User: The target is a TonB C-terminal domain-containing protein from Cytophagales: MRRNRFLLVVYFCFMTTLCFGNEVVSDTLKNPKDHPNDIIFISVVDKWPEYIGGQKEMYKFISENVNQAVATKKGMVNLRFVIEKDGSIGDVEILRSLCPTCDEEAKRVIKLMPKWKPGQVNYRHVRCYYHMPIVFK

The starting nanobody is: QVQLQESGGGLVQPGGSLRLSCAASGFISEDSFMYWVRQAPEKGLEWVSTIYVYTNKTYYKDSVKGRFTVSRDNAKNTLYLQMNSLKPEDAAQYYCATHDFMQQQKIYRGQGTQVTVSS

The two are predicted to dock like this:
Amino acid sequence: MRRNRFLLVVYFCFMTTLCFGNEVVSDTLKNPKDHPNDIIFISVVDKWPEYIGGQKEMYKFISENVNQAVATKKGMVNLRFVIEKDGSIGDVEILRSLCPTCDEEAKRVIKLMPKWKPGQVNYRHVRCYYHMPIVFK
Amino acid sequence: QVQLQESGGGLVQPGGSLRLSCAASGFISEDSFMYWVRQAPEKGLEWVSTIYVYTNKTYYKDSVKGRFTVSRDNAKNTLYLQMNSLKPEDAAQYYCATHDFMQQQKIYRGQGTQVTVSS
């Protein structure tokens, strides 16, 4: 079943954690980073990531694509997502839930977005977090 | 408008500790992120730590994880950064910043407080 075997292994650890490295029994289960090294918070970018056409077009896209009927409550789902170096949408995370169907619909709409203009540091495109609400009326 | 004022910087020996404070005047919404960022001479602005106000979930730059702790006192509207096991490379001007999702492309940032690690 599990294929893994985990190619697996713990090795470095003399039982003290792998700090010591290791391949461990699973190379993906051991110590996921709480934040990937190369994703930049907007607190330090030179230019923010931007939906093509600006915020007006972004809100228009959202309003045209959100299915309001799935909501069992009125309110907001607050999400954070990654704008990749090529402007595509990466991982999407719910920061503040409203209702299960609201949350899934909000993620769906964010993932439908066309490519953004990526954030920049020193004139170079970076992977950058962006966060915003999706509103259910 | 939000105004932020950092304090608590100073001179410390390697291995020492400092606690930075960032007092916010004005409303910080539950959906805000608050950040600690720093800038050393001749370097760009560097992210250090983040807290999401609603959940108190915290995030750290790898090089400070385990040594620095960000926290918030809601009643005092104040963000803290406890810095332990300080190293010379931690010396910088430290800034507190906040971003509210309703304030598009607007980050409020204070004047900063200087941390110097002598050695």
């Amino acid at each position: 079943m599990r294929r893994n075997r985990f190619l697996l292994v713990v090795y470095f650890c003399f039982m003290t954690t792998l700090c010591f490295g290791n391949e461990v029994v699973s190379d993906t289960l051991k110590n996921p980073k709480d934040h990937p090294n190369d994703i930049i918070f907007i607190s330090v970018v030179d230019k923010w990531p931007e939906y093509i056409g600006g915020q007006k077009e972004m809100y228009k896209f959202i309003s045209e694509n959100v299915n309001q009927a799935v909501a069992t409550k009125k309110g907001m789902v607050n999400l954070r997502f990654v704008i990749e170096k090529d402007g595509s949408i990466g991982d999407v995370e719910i920061l503040r839930s409203l209702c299960p169907t609201c949350d899934e619909e909000a993620k769906r709409v964010i993932k439908l977005m066309p490519k953004w203009k990526p954030g920049q540091v020193n004139y170079r495109h970076v992977r950058c977090y962006y966060h915003m609400p999706i509103v259910f009326k | 408008q939000v105004q932020l004022q950092e304090s608590g910087g100073g001179l410390v020996q390697p291995g020492g500790s400092l606690r930075l404070s960032c007092a916010a005047s004005g409303f910080i919404s539950e959906d805000s992120f608050m950040y600690w960022v720093r800038q050393a001479p001749e370097k760009g602005l560097e992210w250090v730590s983040t807290i999401y106000v609603y959940t108190n979930k915290t995030y750290y730059k790898d090089s400070v994880k385990g040594r620095f702790t960000v926290s918030r006192d809601n009643a005092k509207n104040t963000l803290y950064l406890q810095m332990n096991s300080l190293k010379p490379e931690d010396a910088a001007q430290y800034y507190c910043a906040t971003h509210d999702f309703m304030q598009q492309q607007k980050i409020y940032r204070g004047q900063g407080t200087q941390v110097t690690v002598s050695s």

Where do they meet?

Reply: The complexes are models, and every binding outcome is predicted from them, not measured. Numbering is sequential along each chain, with no antibody scheme.

The binder's framework and CDR loops cover a target loop containing Phe41, Ser43, Val44 and Trp48. The CDRs also reach target strands bearing Arg80, Leu95, Arg96 and His131.

User: What does a trial of p.Tyr35Gly + p.His99Trp do to the binder?

Reply: Tyr35 in CDR1 rests on target Phe41 and Ser43, and His99 in CDR3 on target Ile42, Trp48 and His131. The pair is expected to hurt, so the start remains the working design. The binder shifts, Gly35 makes no lasting contact, and Trp99 only grazes target Ile42. Lost packing at either site could be responsible.

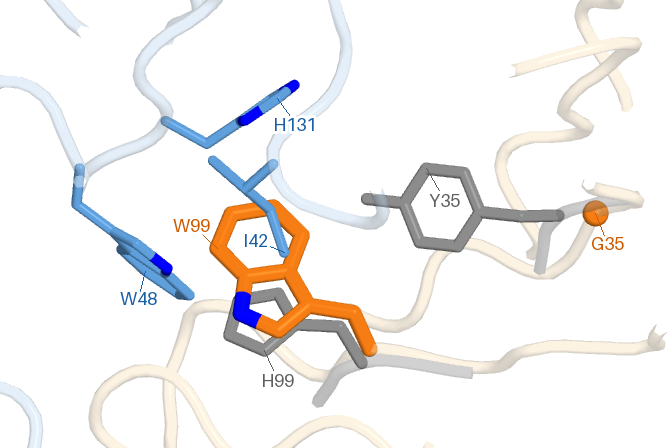
Mutations p.Tyr35Gly + p.His99Trp, with old side chains gray, new ones orange, and target Ile42, Trp48 and His131 blue. Dashes in these pictures mark polar contacts in a single prediction; only those that persist from model to model count as bonds in the text.

User: What about p.Phe101Tyr + p.Ile107Ala?

Reply: In CDR3, Phe101 touches target His131, Met132 and Pro133, while Ile107 touches target Ser43 and Trp48. Predicted affinity is lower, and neither mutation stays. Tyr101 hydrogen-bonds to target Asn78 but leaves Pro133, and Ala107 hardly reaches target Trp48. Alanine may be too short here.

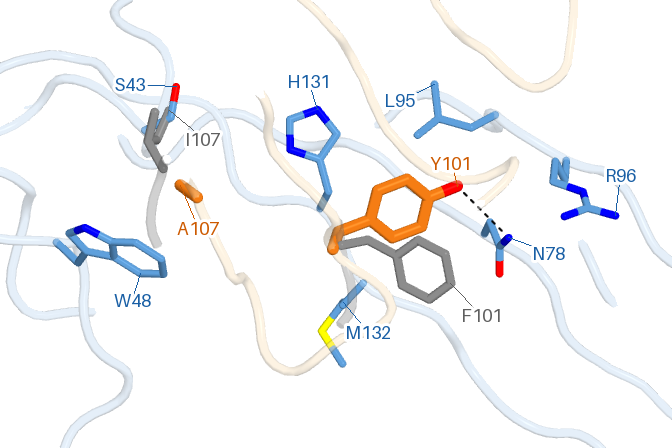
Mutations p.Phe101Tyr + p.Ile107Ala near target Ser43, Trp48, Asn78 and His131.

User: And p.Gln104Leu + p.Ile107Leu?

Reply: Gln104 in CDR3 hydrogen-bonds to target Gln55, and Ile107 lies against target Ser43 and Trp48. The calculation favors this pair, which becomes the working design. Leu104 meets target Tyr130 and Met132, while Leu107 keeps only target Ser43. Nonpolar packing may improve, though neither leucine can be credited alone.

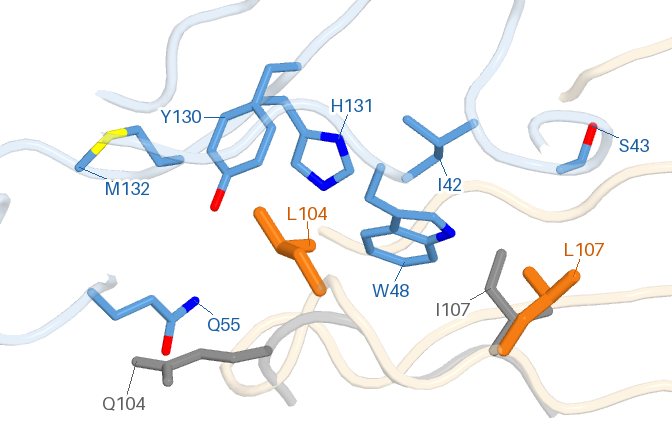
Mutations p.Gln104Leu + p.Ile107Leu near target Ser43, Gln55, Tyr130 and Met132.

User: How does p.Tyr59Glu + p.Leu104Gln fare?

Reply: The binder's Tyr59, in CDR2, touches target Asp34, His35 and Phe41 and hydrogen-bonds to Arg80. Leu104 sits on target Tyr130 and Met132. Predicted affinity is higher, and both mutations carry forward. Glu59 forms a salt bridge with target Arg80, and the restored Gln104 regains target Gln55. Pairing opposite charges plausibly outweighs the lost ring contacts.

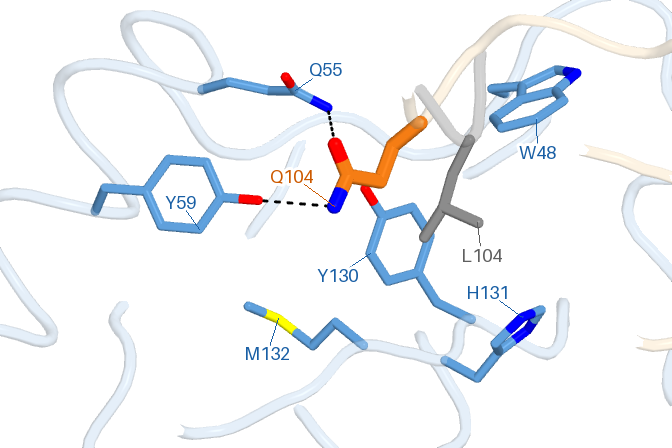
Mutation p.Leu104Gln near target Gln55, Tyr130 and Met132.

User: What happens with p.Tyr54Trp + p.Leu107Ser?

Reply: Tyr54 in CDR2 leans on target Arg96, and Leu107 on target Ser43. This trial comes out far behind in the prediction. Trp54 adds a hydrogen bond to the backbone of target Leu95, but Ser107 merely brushes target Trp48. The binder moves, losing some packing on target Phe41, Val44 and Leu95, which probably costs more than the new bonds return.

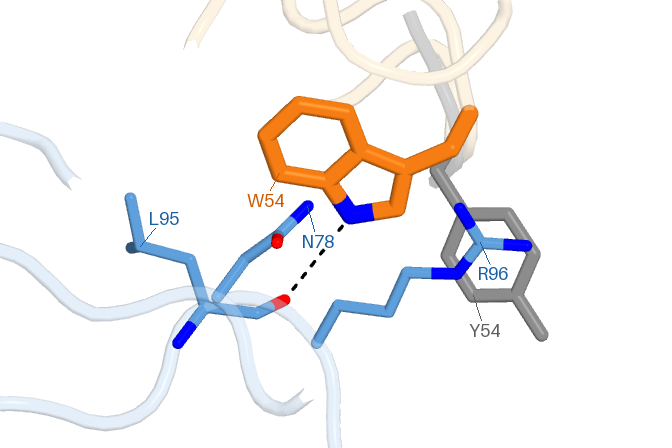
Mutation p.Tyr54Trp near target Asn78, Leu95 and Arg96.

User: And p.Phe33Tyr + p.Phe101Tyr?

Reply: Phe33 in CDR1 contacts target Arg80, Leu95 and His131, and Phe101 contacts target Asn78 and His131 through Pro133. Predicted affinity is about unchanged, so the working design stands. Tyr33 loses target Arg80. Tyr101 gains a hydrogen bond to target Asn78 as binder Tyr52 loses one, suggesting a roughly even trade.

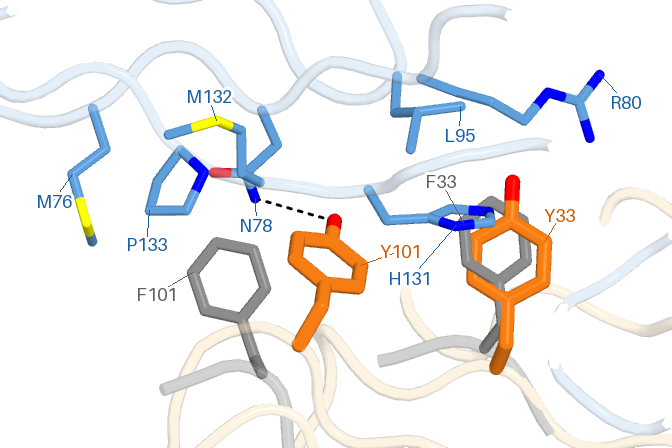
Mutations p.Phe33Tyr + p.Phe101Tyr near target Asn78, Arg80, Leu95 and His131.

User: What of p.Tyr35His + p.Tyr54Ile?

Reply: Tyr35 covers target Phe41 and Ser43, and Tyr54 lies along target Arg96. The calculation strongly disfavors the pair. His35 keeps both partners, but Ile54 scarcely reaches the arginine. A flat ring can lie against arginine's charged group, so losing it may matter.

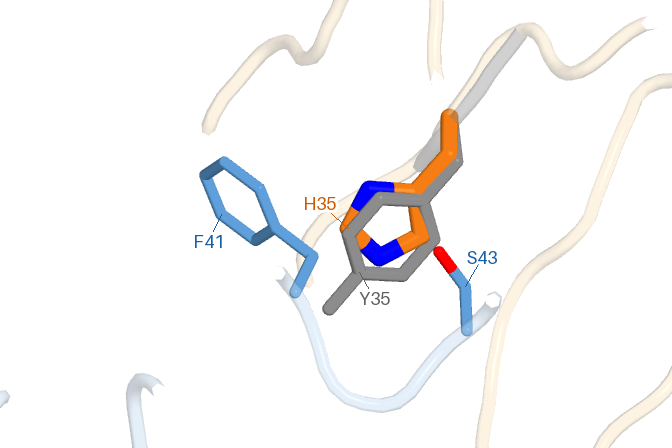
Mutation p.Tyr35His near target Phe41 and Ser43.

User: How about p.Tyr54Glu + p.Phe101Gln?

Reply: Tyr54 meets target Arg96, while Phe101 spans target Asn78 and His131 through Pro133. Predicted affinity is much lower. Glu54 forms a salt bridge with target Arg96, but binder Glu30 and Asp31 lose theirs, and Gln101 keeps only target His131 and Pro133. The added acid may simply compete for an arginine that is already paired.

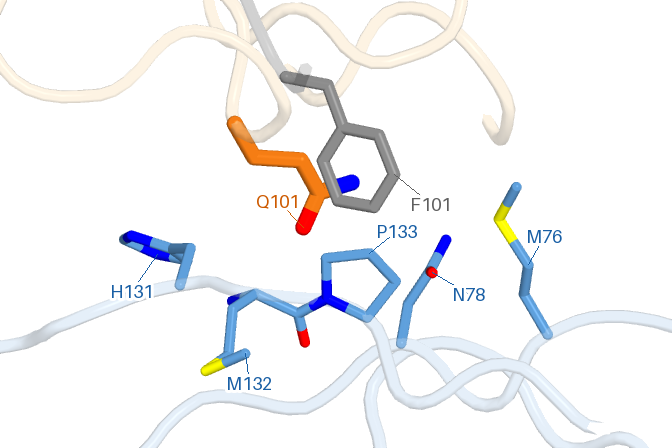
Mutation p.Phe101Gln near target Asn78, His131, Met132 and Pro133.

User: And p.Tyr54Trp + p.Gln105Tyr?

Reply: Tyr54 rests on target Arg96, and Gln105 in CDR3 on target Trp48. These mutations are expected to hurt greatly. Trp54 adds target Leu95, and Tyr105 spreads over target Ile42, Trp48, Tyr130 and His131. However, binder Glu30, Phe33 and Tyr52 each lose a contact, so the larger rings may displace the binder.

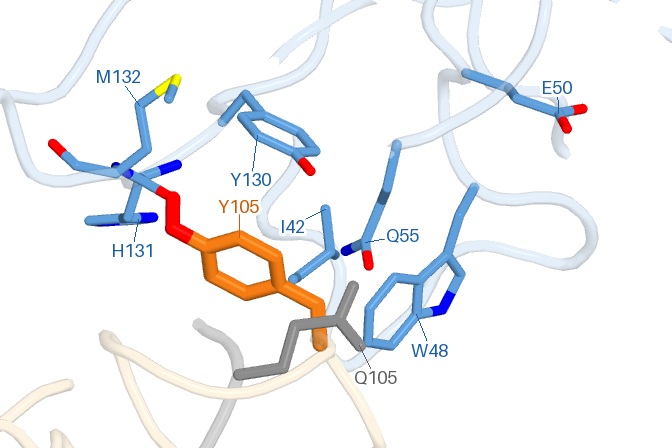
Mutation p.Gln105Tyr near target Ile42, Trp48, Tyr130 and His131.

User: What does p.Thr55Ala + p.Leu107Tyr do?

Reply: Thr55 in CDR2 only skims target Leu95, and Leu107 touches target Ser43. The pair falls far behind in the prediction. Ala55 has no stable partner, while Tyr107 reaches target Trp48 and hydrogen-bonds to the Ser43 backbone. Its bulk may contribute to a shift that separates binder Phe33 from target Leu95 and binder His99 from target His131.

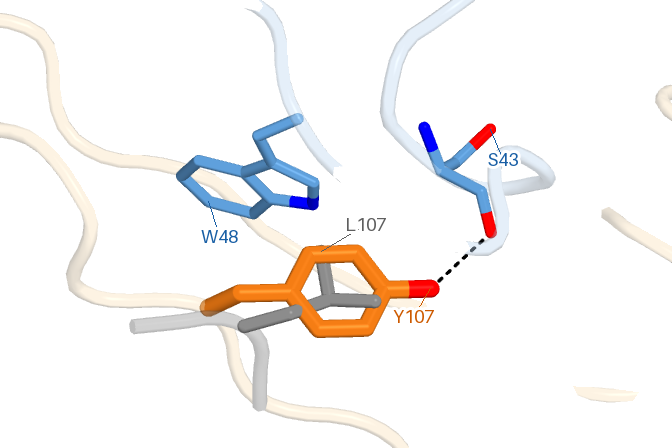
Mutation p.Leu107Tyr near target Ser43 and Trp48.

User: And p.Asp31Leu + p.Tyr35Val?

Reply: In CDR1, Asp31 forms a salt bridge with target Arg96, and Tyr35 contacts target Phe41 and Ser43. The calculation disfavors this trial. Leu31 just brushes target Met76 and Asn78, and Val35 hardly meets target Ser43. Giving up a charge pair and ring packing probably explains the loss.

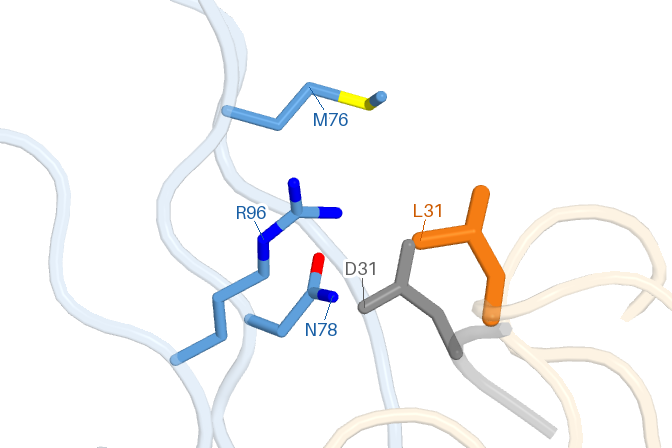
Mutation p.Asp31Leu near target Met76, Asn78 and Arg96.

User: What about p.Phe33Tyr + p.Thr50Val?

Reply: Phe33 touches target Arg80, Leu95 and His131, and Thr50 in CDR2 touches target Phe41. The pair comes out ahead in the prediction and joins the working design. In a shifted pose, Tyr33 hydrogen-bonds to target Arg80, and both new residues lie against target Phe41. Nonpolar valine may suit that ring better than threonine. Tyr33 brings no predicted gain when paired with Tyr101, so any benefit from it may depend on its neighbours.

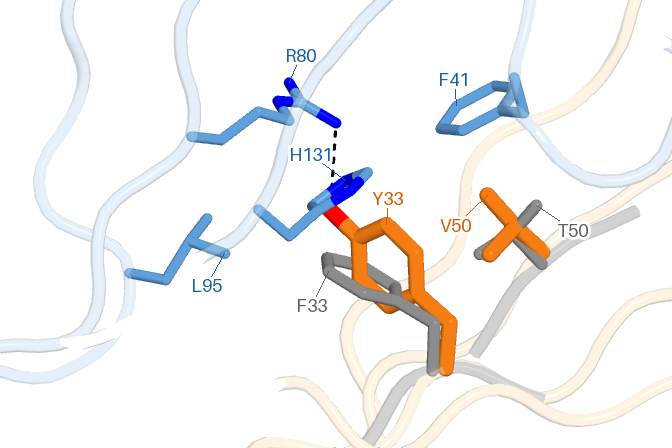
Mutations p.Phe33Tyr + p.Thr50Val near target Phe41, Arg80, Leu95 and His131.

User: How does p.Glu59Tyr + p.Met102Phe compare?

Reply: Glu59 pairs with target Arg80, and Met102 in CDR3 rests on target Met76 and Pro133. Predicted affinity is lower, so both mutations are dropped. Binder Tyr59 touches target Phe41 and Arg80 without a salt bridge, and Phe102 only grazes target Gln55 and Met76. This fits a preference for an acid at 59, though either mutation could contribute.

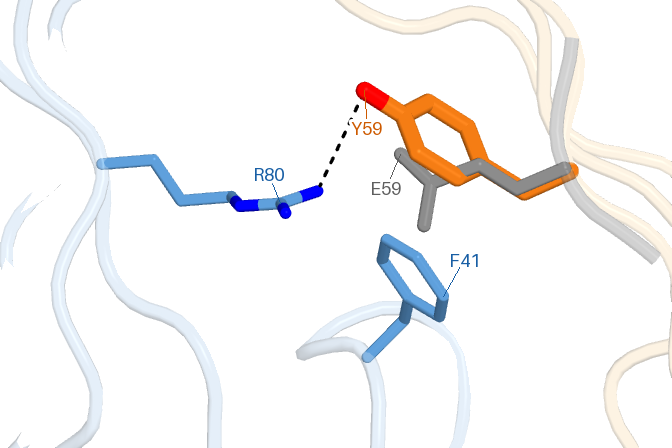
Mutation p.Glu59Tyr near target Phe41 and Arg80.

User: And p.Met102Phe + p.Leu107Glu?

Reply: Met102 contacts target Met76 and Pro133, and Leu107 contacts target Ser43. The pair is expected to hurt. Both new residues keep those partners, so local contacts do not explain the result. Elsewhere, binder Lys61 loses a salt bridge with target Asp34.

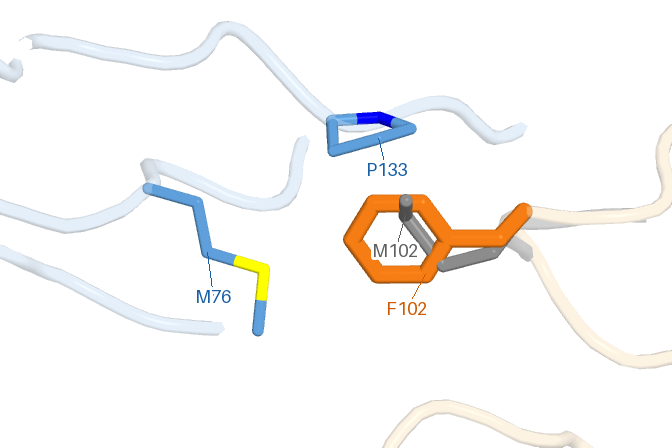
Mutation p.Met102Phe near target Met76 and Pro133.

User: What happens with p.Asp31Gly + p.Tyr33Leu?

Reply: Asp31 engages target Asn78 and Arg96, and Tyr33 engages target Phe41, Arg80 and His131. The trial comes out about level in the prediction and is not kept. Gly31 has no persistent contact, and Leu33 retains only target His131. New hydrogen bonds from binder Tyr52 to target Arg80 and His131 may compensate.

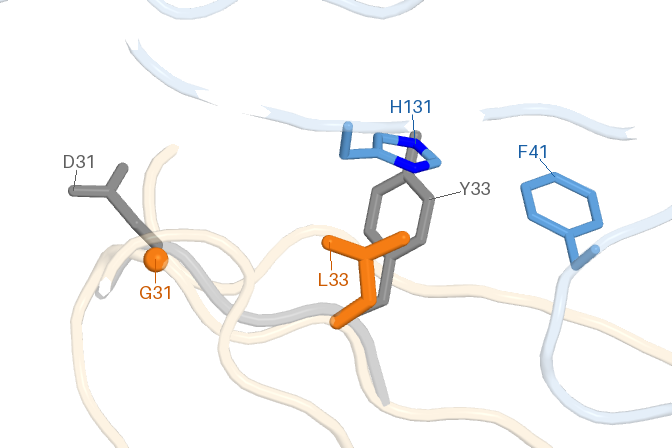
Mutations p.Asp31Gly + p.Tyr33Leu near target Phe41 and His131.

User: Which design is best overall?

Reply: The one carrying p.Phe33Tyr + p.Thr50Val + p.Tyr59Glu + p.Ile107Leu has a confidently modelled interface and much higher predicted affinity than the start: QVQLQESGGGLVQPGGSLRLSCAASGFISEDSYMYWVRQAPEKGLEWVSVIYVYTNKTEYKDSVKGRFTVSRDNAKNTLYLQMNSLKPEDAAQYYCATHDFMQQQKLYRGQGTQVTVSS

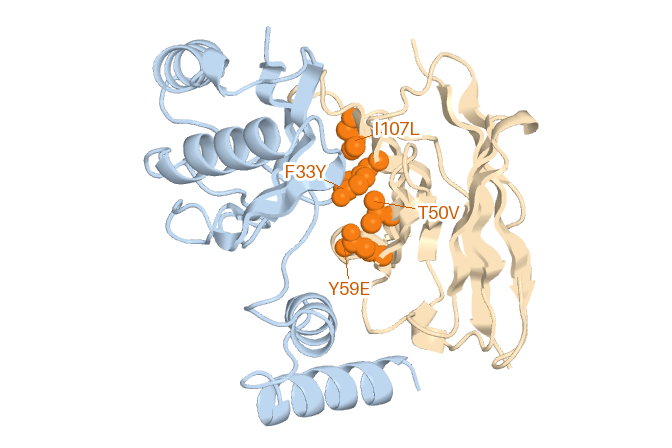
The final complex, with the target pale blue, the binder pale orange and side chains that differ from the start as orange spheres.

User: What does this target want from a binder?

Reply: The predictions favor aromatic and nonpolar cover on the target loop, with binder Tyr33, Tyr35, Trp47 and Val50 around target Phe41, and binder Val37 and Leu45 on target Val44. They also favor complementary charges: binder Glu59 with target Arg80, binder Glu30 with target Arg96, and binder Lys57 with target Glu93. In CDR3, the favored design keeps His99, an aromatic ring at 101, flexible Met102 and a medium-sized aliphatic residue at 107. Binder positions 31 and 33 appear more tolerant.

The calculation disfavors every pair that replaces binder Tyr35 or Tyr54, or puts a small, charged or aromatic residue at 107. Because the mutations come in pairs, these preferences are inferences. Extra bulk or charge is best avoided where it gains local contacts at the expense of existing ones.